Client: What is the target, and where is the site?

Consultant: It is an ORC1/DEAH AAA+ ATPase domain-containing protein from Thermodesulfobacteriota, possibly just one domain. The site spans its N-terminus and several helices, mixing aromatic and charged side chains.

Client: Here is the target sequence: MKNVFIETSNVRRFREAMVALEDIEAGQPGLAVVWGVAGRGKTVCAREYAVRTGAAYLRVMQDWTPRAMLGELCRVLIGREGHTVERCRRMATEALDADPRPILVDEADRLRADHIEHFRDIHDLTGAPVVFVGEQHLFAQIESRRRLWSRVTRTVEFGPIGSEDIMLFAMKAAGLRMEPEAAARIAKISSGDFRRVWQAVWELERMCRANRTQTVERAMVDRIPRWLEGPKGTAKYVGRGGK

And the starting 94-residue minibinder: NFDEDDFFDLFFWLQMLLFVNADPDDATLRKIFKQFLKFLKDFFGLDVDVDDFTDEDFKKLFKKLKKLIESRDLSFDELMKKLKKIFREFLKAR

Here is the predicted structure of the unmutated complex.
């Protein structure tokens, strides 16, 4: 398989939002909410953006205190942390004043409201964009809070990876002409999880080579080795949304 | 000892970063693998540090991963087994 990055509709909307957040003169600096079901590529987009641009990236760990959260922000920004919430906040704001950059907060559903308010304060003090990445609960939590919502200038919903994106990926990464019914089957089984789609295309390239074809038919999807099972003993990607 | 699903997520993340940086310089490779080693330390409790590795170590790892992704005859299970072997050997050298 070729090493290729496909600009899906989700990726394109994420990148457009990031451009707008960073454009001080023409853009709308503020808070952003990037949300969607797990496995739709949110974390990959956030991590890719951070490596490429130098943006601060945090993954929220279970049961973080505000001090642990701000301490991790300080470690990401300047390689050290303070002993108190107040000291970490001062260190983070000073670092962002000296070297402005966006903050991406992944798994932000794990945050309480007081954690989120600390990031709003940092944004208000420094102008640094803050991008909260999570699921539906995160979006609802921020939307329900007037002070947070008033700072949100961008929202990006990561939908499931659709049949058209799967067909494009299969062609560009593996040279496979995927029938629409096959792509729809992959979308359903994977629940639009791009990691599962990637695994499926890996196996389909091998199967197509063994059968001396470049066309993927629906029936081939059901023959992908061990893909339908998921982790042992679970029906992880079974079922079709709607209807 | 890595969970197969956690290991695939980590590899997928590295593969995506390698795509964006198709010919990364030494500083970029160090930055990418610094994040990778931090993930290994935080999630798996491994005692690893980026300073334990040279730029040549990272270049060798990158070349092995690139060749593996471009393979044509591996099942996904064989791919995962080879990935585990590559990372175990890389970590064991330190």
């Amino acid at each position: 398989m070729k090493n290729v990055f496909i600009e899906t509709s989700n990726v394109r909307r994420f990148r457009e939002a990031m451009v707008a957040l960073e454009d001080i003169e023409a853009g709308q600096p503020g808070l952003a909410v990037v949300w969607g079901v797990a496995g739709r590529g949110k974390t990959v987009c956030a991590r890719e953006y951070a490596v490429r641009t130098g943006a601060a990236y945090l993954r929220v760990m279970q049961d973080w205190t505000p001090r642990a959260m701000l301490g991790e922000l300080c470690r990401v920004l300047i390689g050290r942390e303070g002993h108190t919430v107040e000291r970490c906040r001062r260190m983070a704001t000073e670092a962002l004043d000296a070297d402005p950059r966006p903050i991406l907060v992944d798994e932000a559903d794990r945050l309480r409201a007081d954690h989120i308010e600390h990031f709003r304060d940092i944004h208000d003090l420094t102008g640094a964009p803050v991008v909260f990445v999570g699921e539906q609960h995160l979006f609802a939590q921020i939307e329900s809070r007037r002070r947070l919502w008033s700072r949100v200038t961008r929202t990006v919903e990561f939908g499931p990876i659709g049949s058209e994106d799967i067909m494009l990926f299969a062609m560009k990464a593996a040279g496979l002409r995927m029938e629409p019914e096959a792509a729809a089957r992959i979308a359903k089984i994977s629940s639009g999880d791009f990691r599962r789609v990637w695994q499926a295309v890996w196996e389909l390239e091998r199967m197509c080579r063994a059968n001396r074809t470049q066309t993927v038919e629906r029936a081939m999807v059901d023959r992908i080795p061990r893909w339908l099972e998921g982790p042992k003993g679970t029906a992880k990607y079974v079922g079709r949304g709607g209807k | 000892n890595f969970d197969e699903d956690d290991f695939f997520d980590l590899f997928f993340w590295l593969q995506m970063l390698l795509f964006v940086n198709a010919d990364p310089d030494d500083a970029t490779l160090r930055k990418i693998f610094k994040q990778f080693l931090k993930f290994l330390k935080d999630f798996f409790g491994l005692d690893v540090d980026v300073d334990d590795f040279t730029d040549e170590d990272f270049k060798k790892l990158f070349k092995k991963l690139k060749k593996l992704i471009e393979s044509r005859d591996l099942s996904f299970d064989e791919l995962m087994k080879k990935l585990k072997k590559i990372f175990r050997e890389f970590l064991k050298a330190r």

Consultant: All structures and effects here are computed, with nothing measured in a lab. Each mutant carries swaps in the binder and is compared with the baseline, the best design so far.

Client: What do Phe12→Asn, Leu17→Val and Phe19→Tyr do?

Consultant: The predicted effect is negative, with no reliable binding pose. In helix 1, Phe12 originally nestles among the target's Val44, Phe194, Arg195 and Trp198, which small, polar Asn probably fills poorly.

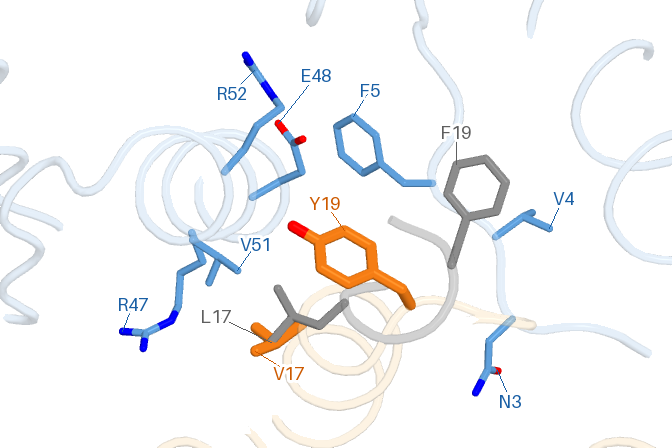
Phe19→Tyr and Leu17→Val near target Phe5 and Glu48, with old side chains gray, new ones orange and target residues blue. Throughout, dashed lines are the polar contacts of just the one model drawn; the text counts only contacts that most of the models share.

Client: And Leu18→Phe, Phe19→Val and Leu79→Phe?

Consultant: Predicted affinity falls sharply, and placement becomes uncertain. Val may be too short to reach target residues Asn3 to Phe5 as Phe19 does, though either added ring could also interfere.

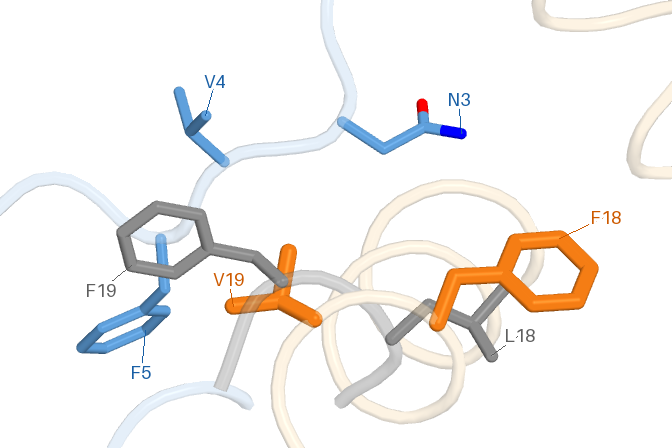
Phe19→Val and Leu18→Phe beside target Asn3, Val4 and Phe5.

Client: How about Phe12→Tyr, Gln35→Lys and Arg72→Lys?

Consultant: The calculation strongly disfavors them and finds no dependable pose. Tyr's hydroxyl may not suit Phe12's largely nonpolar pocket, but the other swaps share the suspicion.

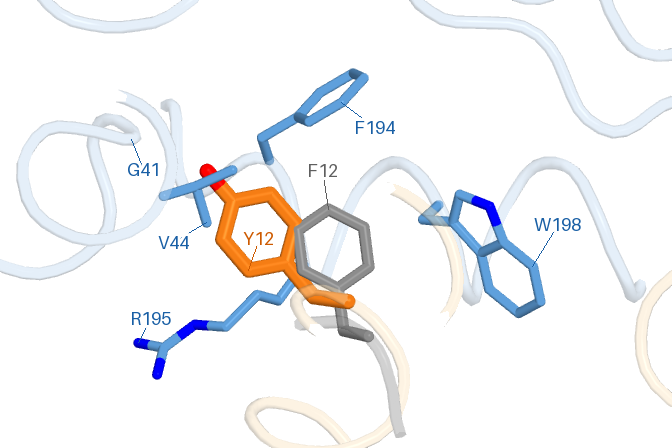
Phe12→Tyr overlaid on the baseline pose, near target Val44, Phe194 and Trp198.

Client: Phe19→Leu, Asp77→Asn and Leu79→Tyr?

Consultant: Predicted affinity falls. Leu19 reaches the target's Trp198 but leaves Phe5, while neutral Asn77 gives up a salt bridge to target Arg226. Tyr79 keeps Leu's partners.

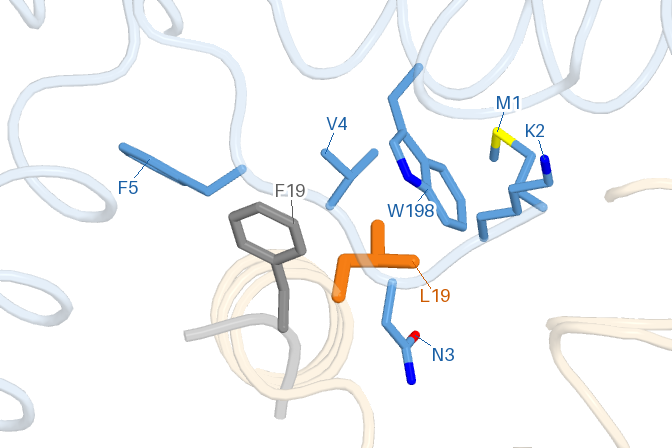
Phe19→Leu near target Asn3, Phe5 and Trp198.

Client: What about Phe8→Trp, Leu17→Val and Phe76→Pro?

Consultant: The predicted effect is strongly positive, making this the baseline. Trp8's larger ring extends from target Arg195 to Trp198 and Gln199, and Val17 still meets Glu48. In helix 4, Pro76 keeps the target's Trp198, Gln199 and Trp202 but drops Glu203. The whole pose shifts, so no single swap earns the credit.

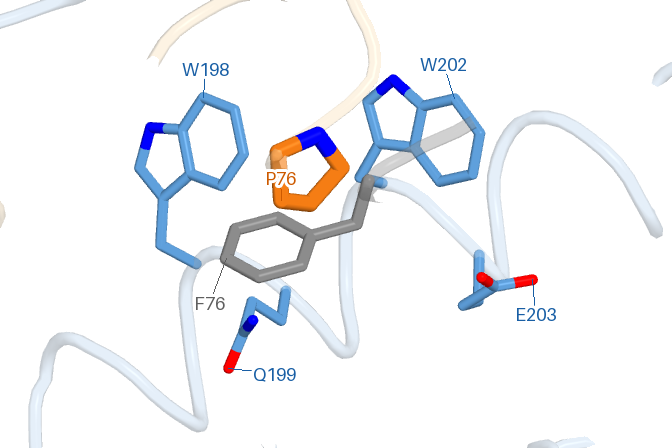
Phe76→Pro beside target Trp198, Gln199, Trp202 and Glu203.

Client: Trp13→Phe, Ile69→Val and Arg72→Glu?

Consultant: These are disfavored by the calculation. Phe13 retains the target's Arg47 and Val51 but loses Glu48, suggesting the broader ring matters. Val69 and Glu72 keep their predecessors' contacts.

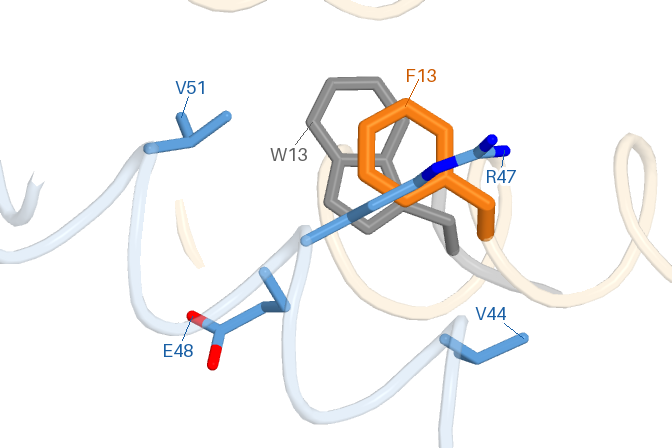
Trp13→Phe among target Arg47, Glu48 and Val51.

Client: Val20→Ser, Ile69→His and Arg72→Asp?

Consultant: The predicted effect is negative. His69 still hydrogen-bonds to target Asn3, but short Asp72 only grazes Lys2, and Ser20 remains peripheral. Binder Trp8 also loses target Trp198, which may contribute.

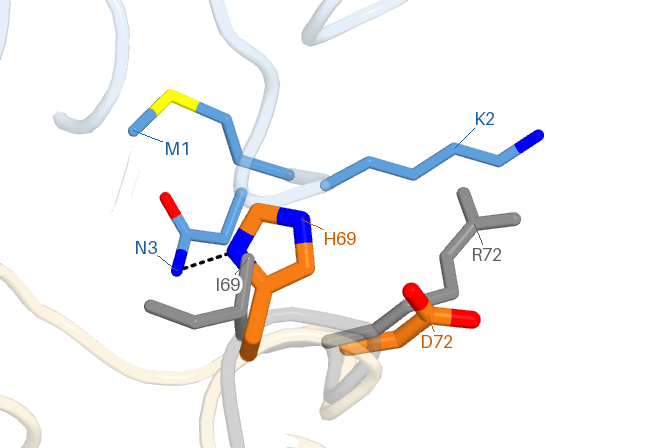
Arg72→Asp and Ile69→His near target Met1, Lys2 and Asn3.

Client: What happens with Glu4→Lys, Ser71→Phe and Leu79→Phe?

Consultant: Predicted affinity falls steeply, leaving no trustworthy pose. Glu4 has no stable partner to lose. Bulky rings might crowd the target's Asn3, which Ser71's backbone bonds to, or Trp198, where Leu79 rests.

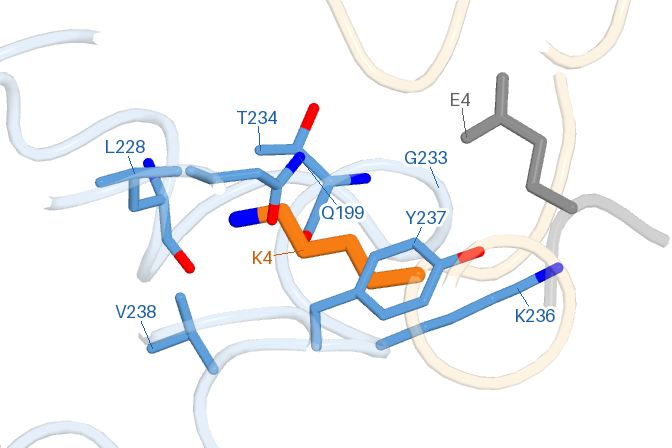
Glu4→Lys overlaid on the baseline pose, near target Lys236 and Tyr237.

Client: Trp8→Phe, Val17→Ile and Ile69→Val?

Consultant: The calculation disfavors these heavily. Phe8 no longer reaches target Gln199, although Ile17 adds Val51. Further away, binder Asp42 loses contacts with target Arg47 and Arg59, hinting at a less snug overall fit.

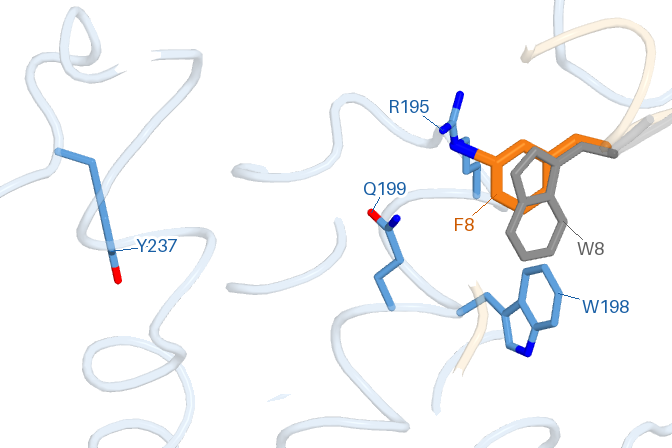
Trp8→Phe beside target Arg195, Trp198 and Gln199.

Client: And Asp5→Asn, Phe11→Tyr and Asp73→Phe?

Consultant: The predicted effect is strongly negative, and the pose is unresolved. In the baseline, Asp5 pairs with target Arg195 and Arg240, and Asp73 with Arg209. Removing both charges plausibly weakens the attraction.

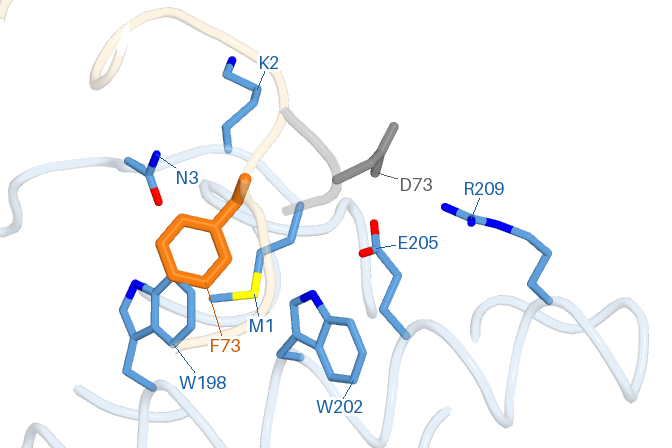
Asp73→Phe overlaid on the baseline pose, near target Met1 and Arg209.

Client: Lys38→Gln, Arg72→Glu and Asp73→Glu?

Consultant: Predicted affinity falls. In helix 2, Gln38 trades a salt bridge to the target's Glu72 for a hydrogen bond and leaves Tyr57. Glu73 gains target Arg206 but cedes its backbone bond with Met1 to the binder's Glu72.

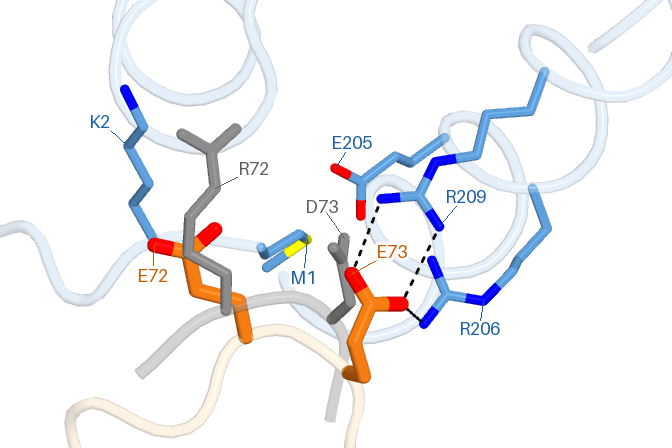
Asp73→Glu and Arg72→Glu near target Met1, Arg206 and Arg209.

Client: How do Trp13→Arg, Lys31→Arg and Ser71→Lys fare?

Consultant: They are strongly disfavored by the calculation, with no convincing pose. Arg13 would replace a broad ring with positive charge beside the target's Arg47, a plausible source of repulsion.

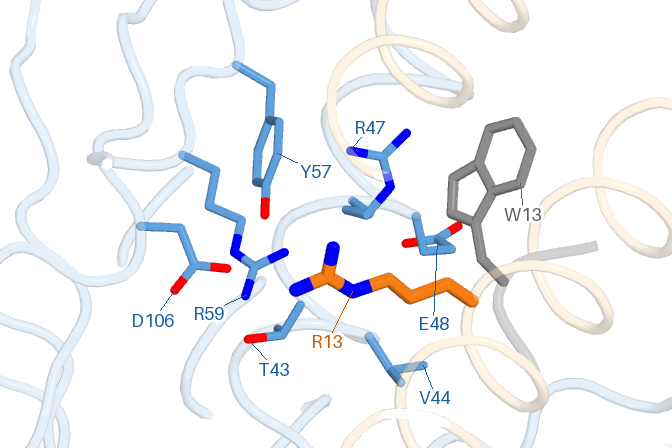
Trp13→Arg near target Val44, Arg47 and Glu48.

Client: Phe19→Tyr, Ala27→Arg and Phe43→Asp?

Consultant: Predicted affinity rises, and this becomes the baseline. Where Phe43 lies against the target's Arg47 and Arg59, Asp43 forms salt bridges with them. That is the likeliest reason, since Tyr19 simply keeps target Phe5 and Arg27 has no lasting contact.

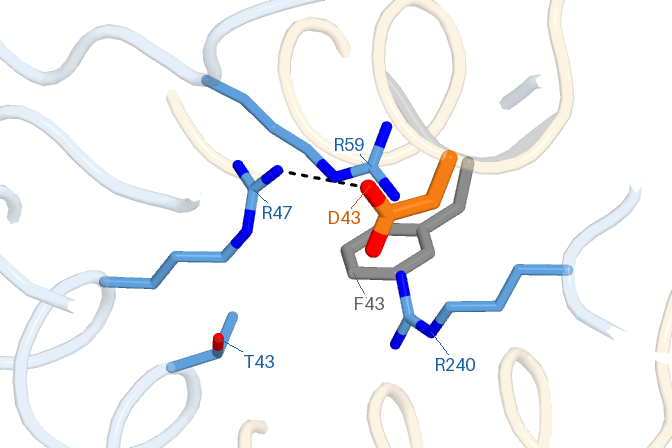
Phe43→Asp beside target Arg47 and Arg59.

Client: Lys41→Arg, Arg72→Glu and Asp77→Glu?

Consultant: The predicted effect is essentially neutral, so the baseline stays. Positions 41 and 77 stay unengaged. Glu72 still touches target Lys2, and removing the like-charge pairing there brings no evident benefit.

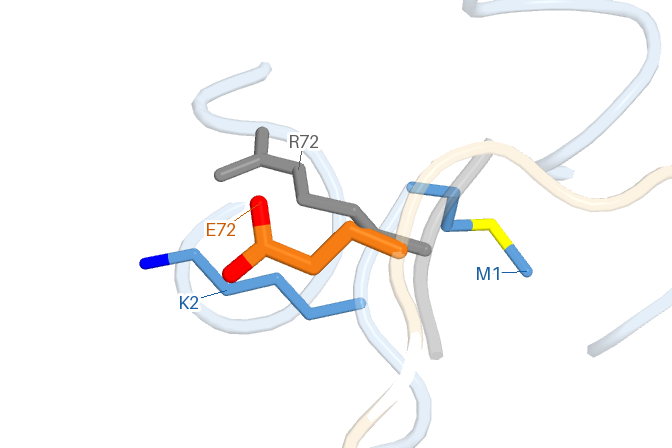
Arg72→Glu near target Met1 and Lys2.

Client: What about Trp13→Ile, Phe39→Trp and Asp73→Val?

Consultant: Predicted affinity falls a long way. Smaller Ile13 loses the target's Glu48 and Val51, while Trp39 keeps Arg47. Val73 reaches target Trp198 and Trp202 but cannot hydrogen-bond to Met1 through its side chain.

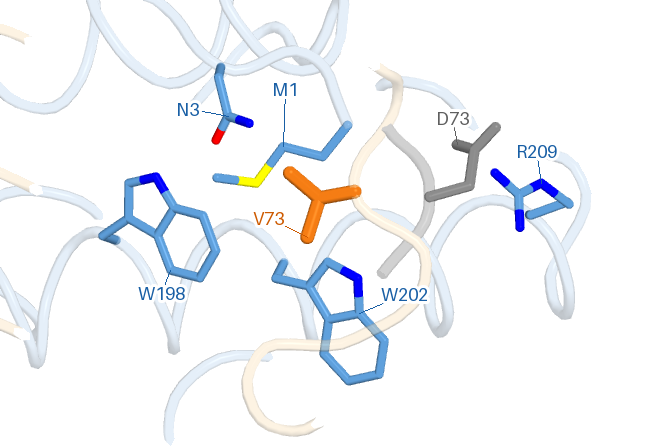
Asp73→Val near target Met1, Trp198 and Trp202.

Client: Tyr19→Leu, Ile32→Ala and Asp42→Ile?

Consultant: The predicted effect is strongly negative. Leu19 leaves target Phe5, Ala32 scarcely reaches Val51, and Ile42 forfeits the Arg47 salt bridge. Its new contact with target Met61 apparently cannot compensate.

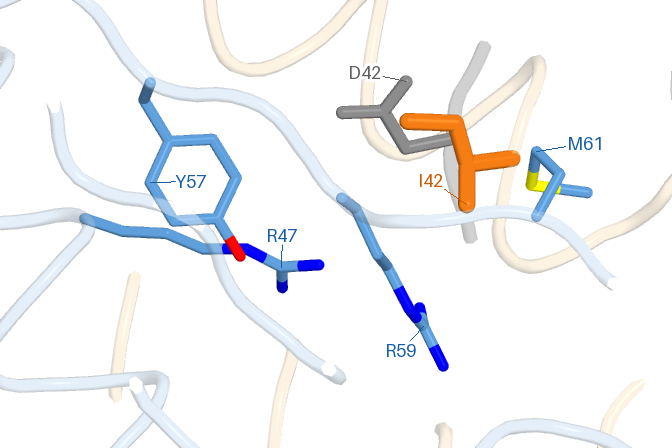
Asp42→Ile near target Arg47, Arg59 and Met61.

Client: Lys34→Glu, Leu68→Arg and Leu79→Arg?

Consultant: The calculation is firmly against them. Arg68 loses the backbone bond to target Asn3, and Arg79 abandons Trp198 for Met1, surrendering a hydrophobic contact. Position 34 stays unengaged.

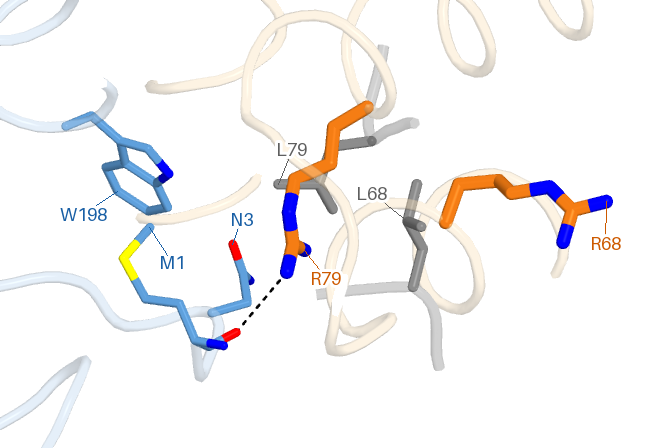
Leu79→Arg and Leu68→Arg near target Met1, Asn3 and Trp198.

Client: And Trp8→His, Ile32→Asn and Gln35→Gly?

Consultant: Predicted affinity falls sharply. His8 keeps target Arg195, but Asn32 and Gly35 largely uncover the nonpolar Ala50 and Val51 patch. Glycine may also loosen helix 2.

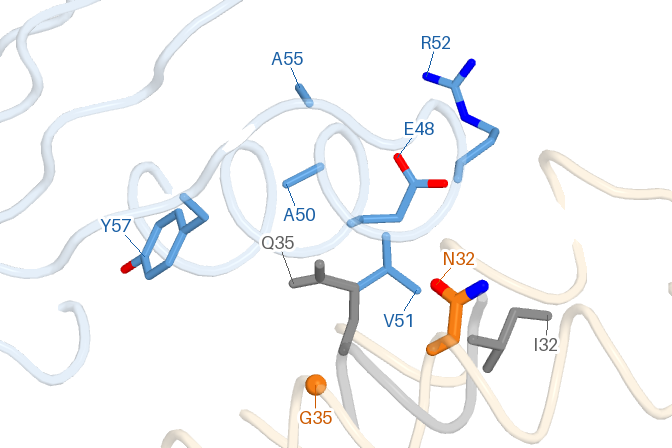
Gln35→Gly and Ile32→Asn near target Ala50, Val51 and Arg52.

Client: Which design comes out best?

Consultant: The one combining Phe8→Trp, Leu17→Val, Phe19→Tyr, Ala27→Arg, Phe43→Asp and Phe76→Pro. Its interface is confidently modelled, with predicted affinity far above the start.

Its sequence is: NFDEDDFWDLFFWLQMVLYVNADPDDRTLRKIFKQFLKFLKDDFGLDVDVDDFTDEDFKKLFKKLKKLIESRDLSPDELMKKLKKIFREFLKAR

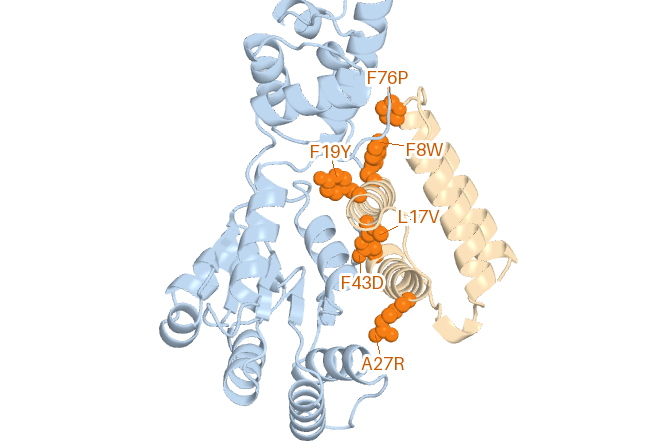
The final complex, with the target pale blue, the binder pale orange and side chains changed from the start as orange spheres.

Client: So what does this target want?

Consultant: The predictions favor an aromatic helix 1: Trp8 against the target's Arg195, Phe12 against Phe194 and Trp198, Trp13 across Val44 to Val51, and a ring at position 19 against Phe5. Nonpolar Ile32 covers target Val51, while Pro76 and Leu79 meet Trp202 and Trp198, respectively.

They also favor complementary charges: binder Asp5 at target Arg195, Asp42 and Asp43 at the Arg47 and Arg59 patch, and Lys38 at Glu72. Binder residues 68 to 73 hold the target's N-terminus mostly through backbone hydrogen bonds.

Because swaps come in groups, individual roles remain inferences. Still, the calculations advise against shrinking those aromatics, making the nonpolar contacts polar or charged, and stripping charge from the salt bridges.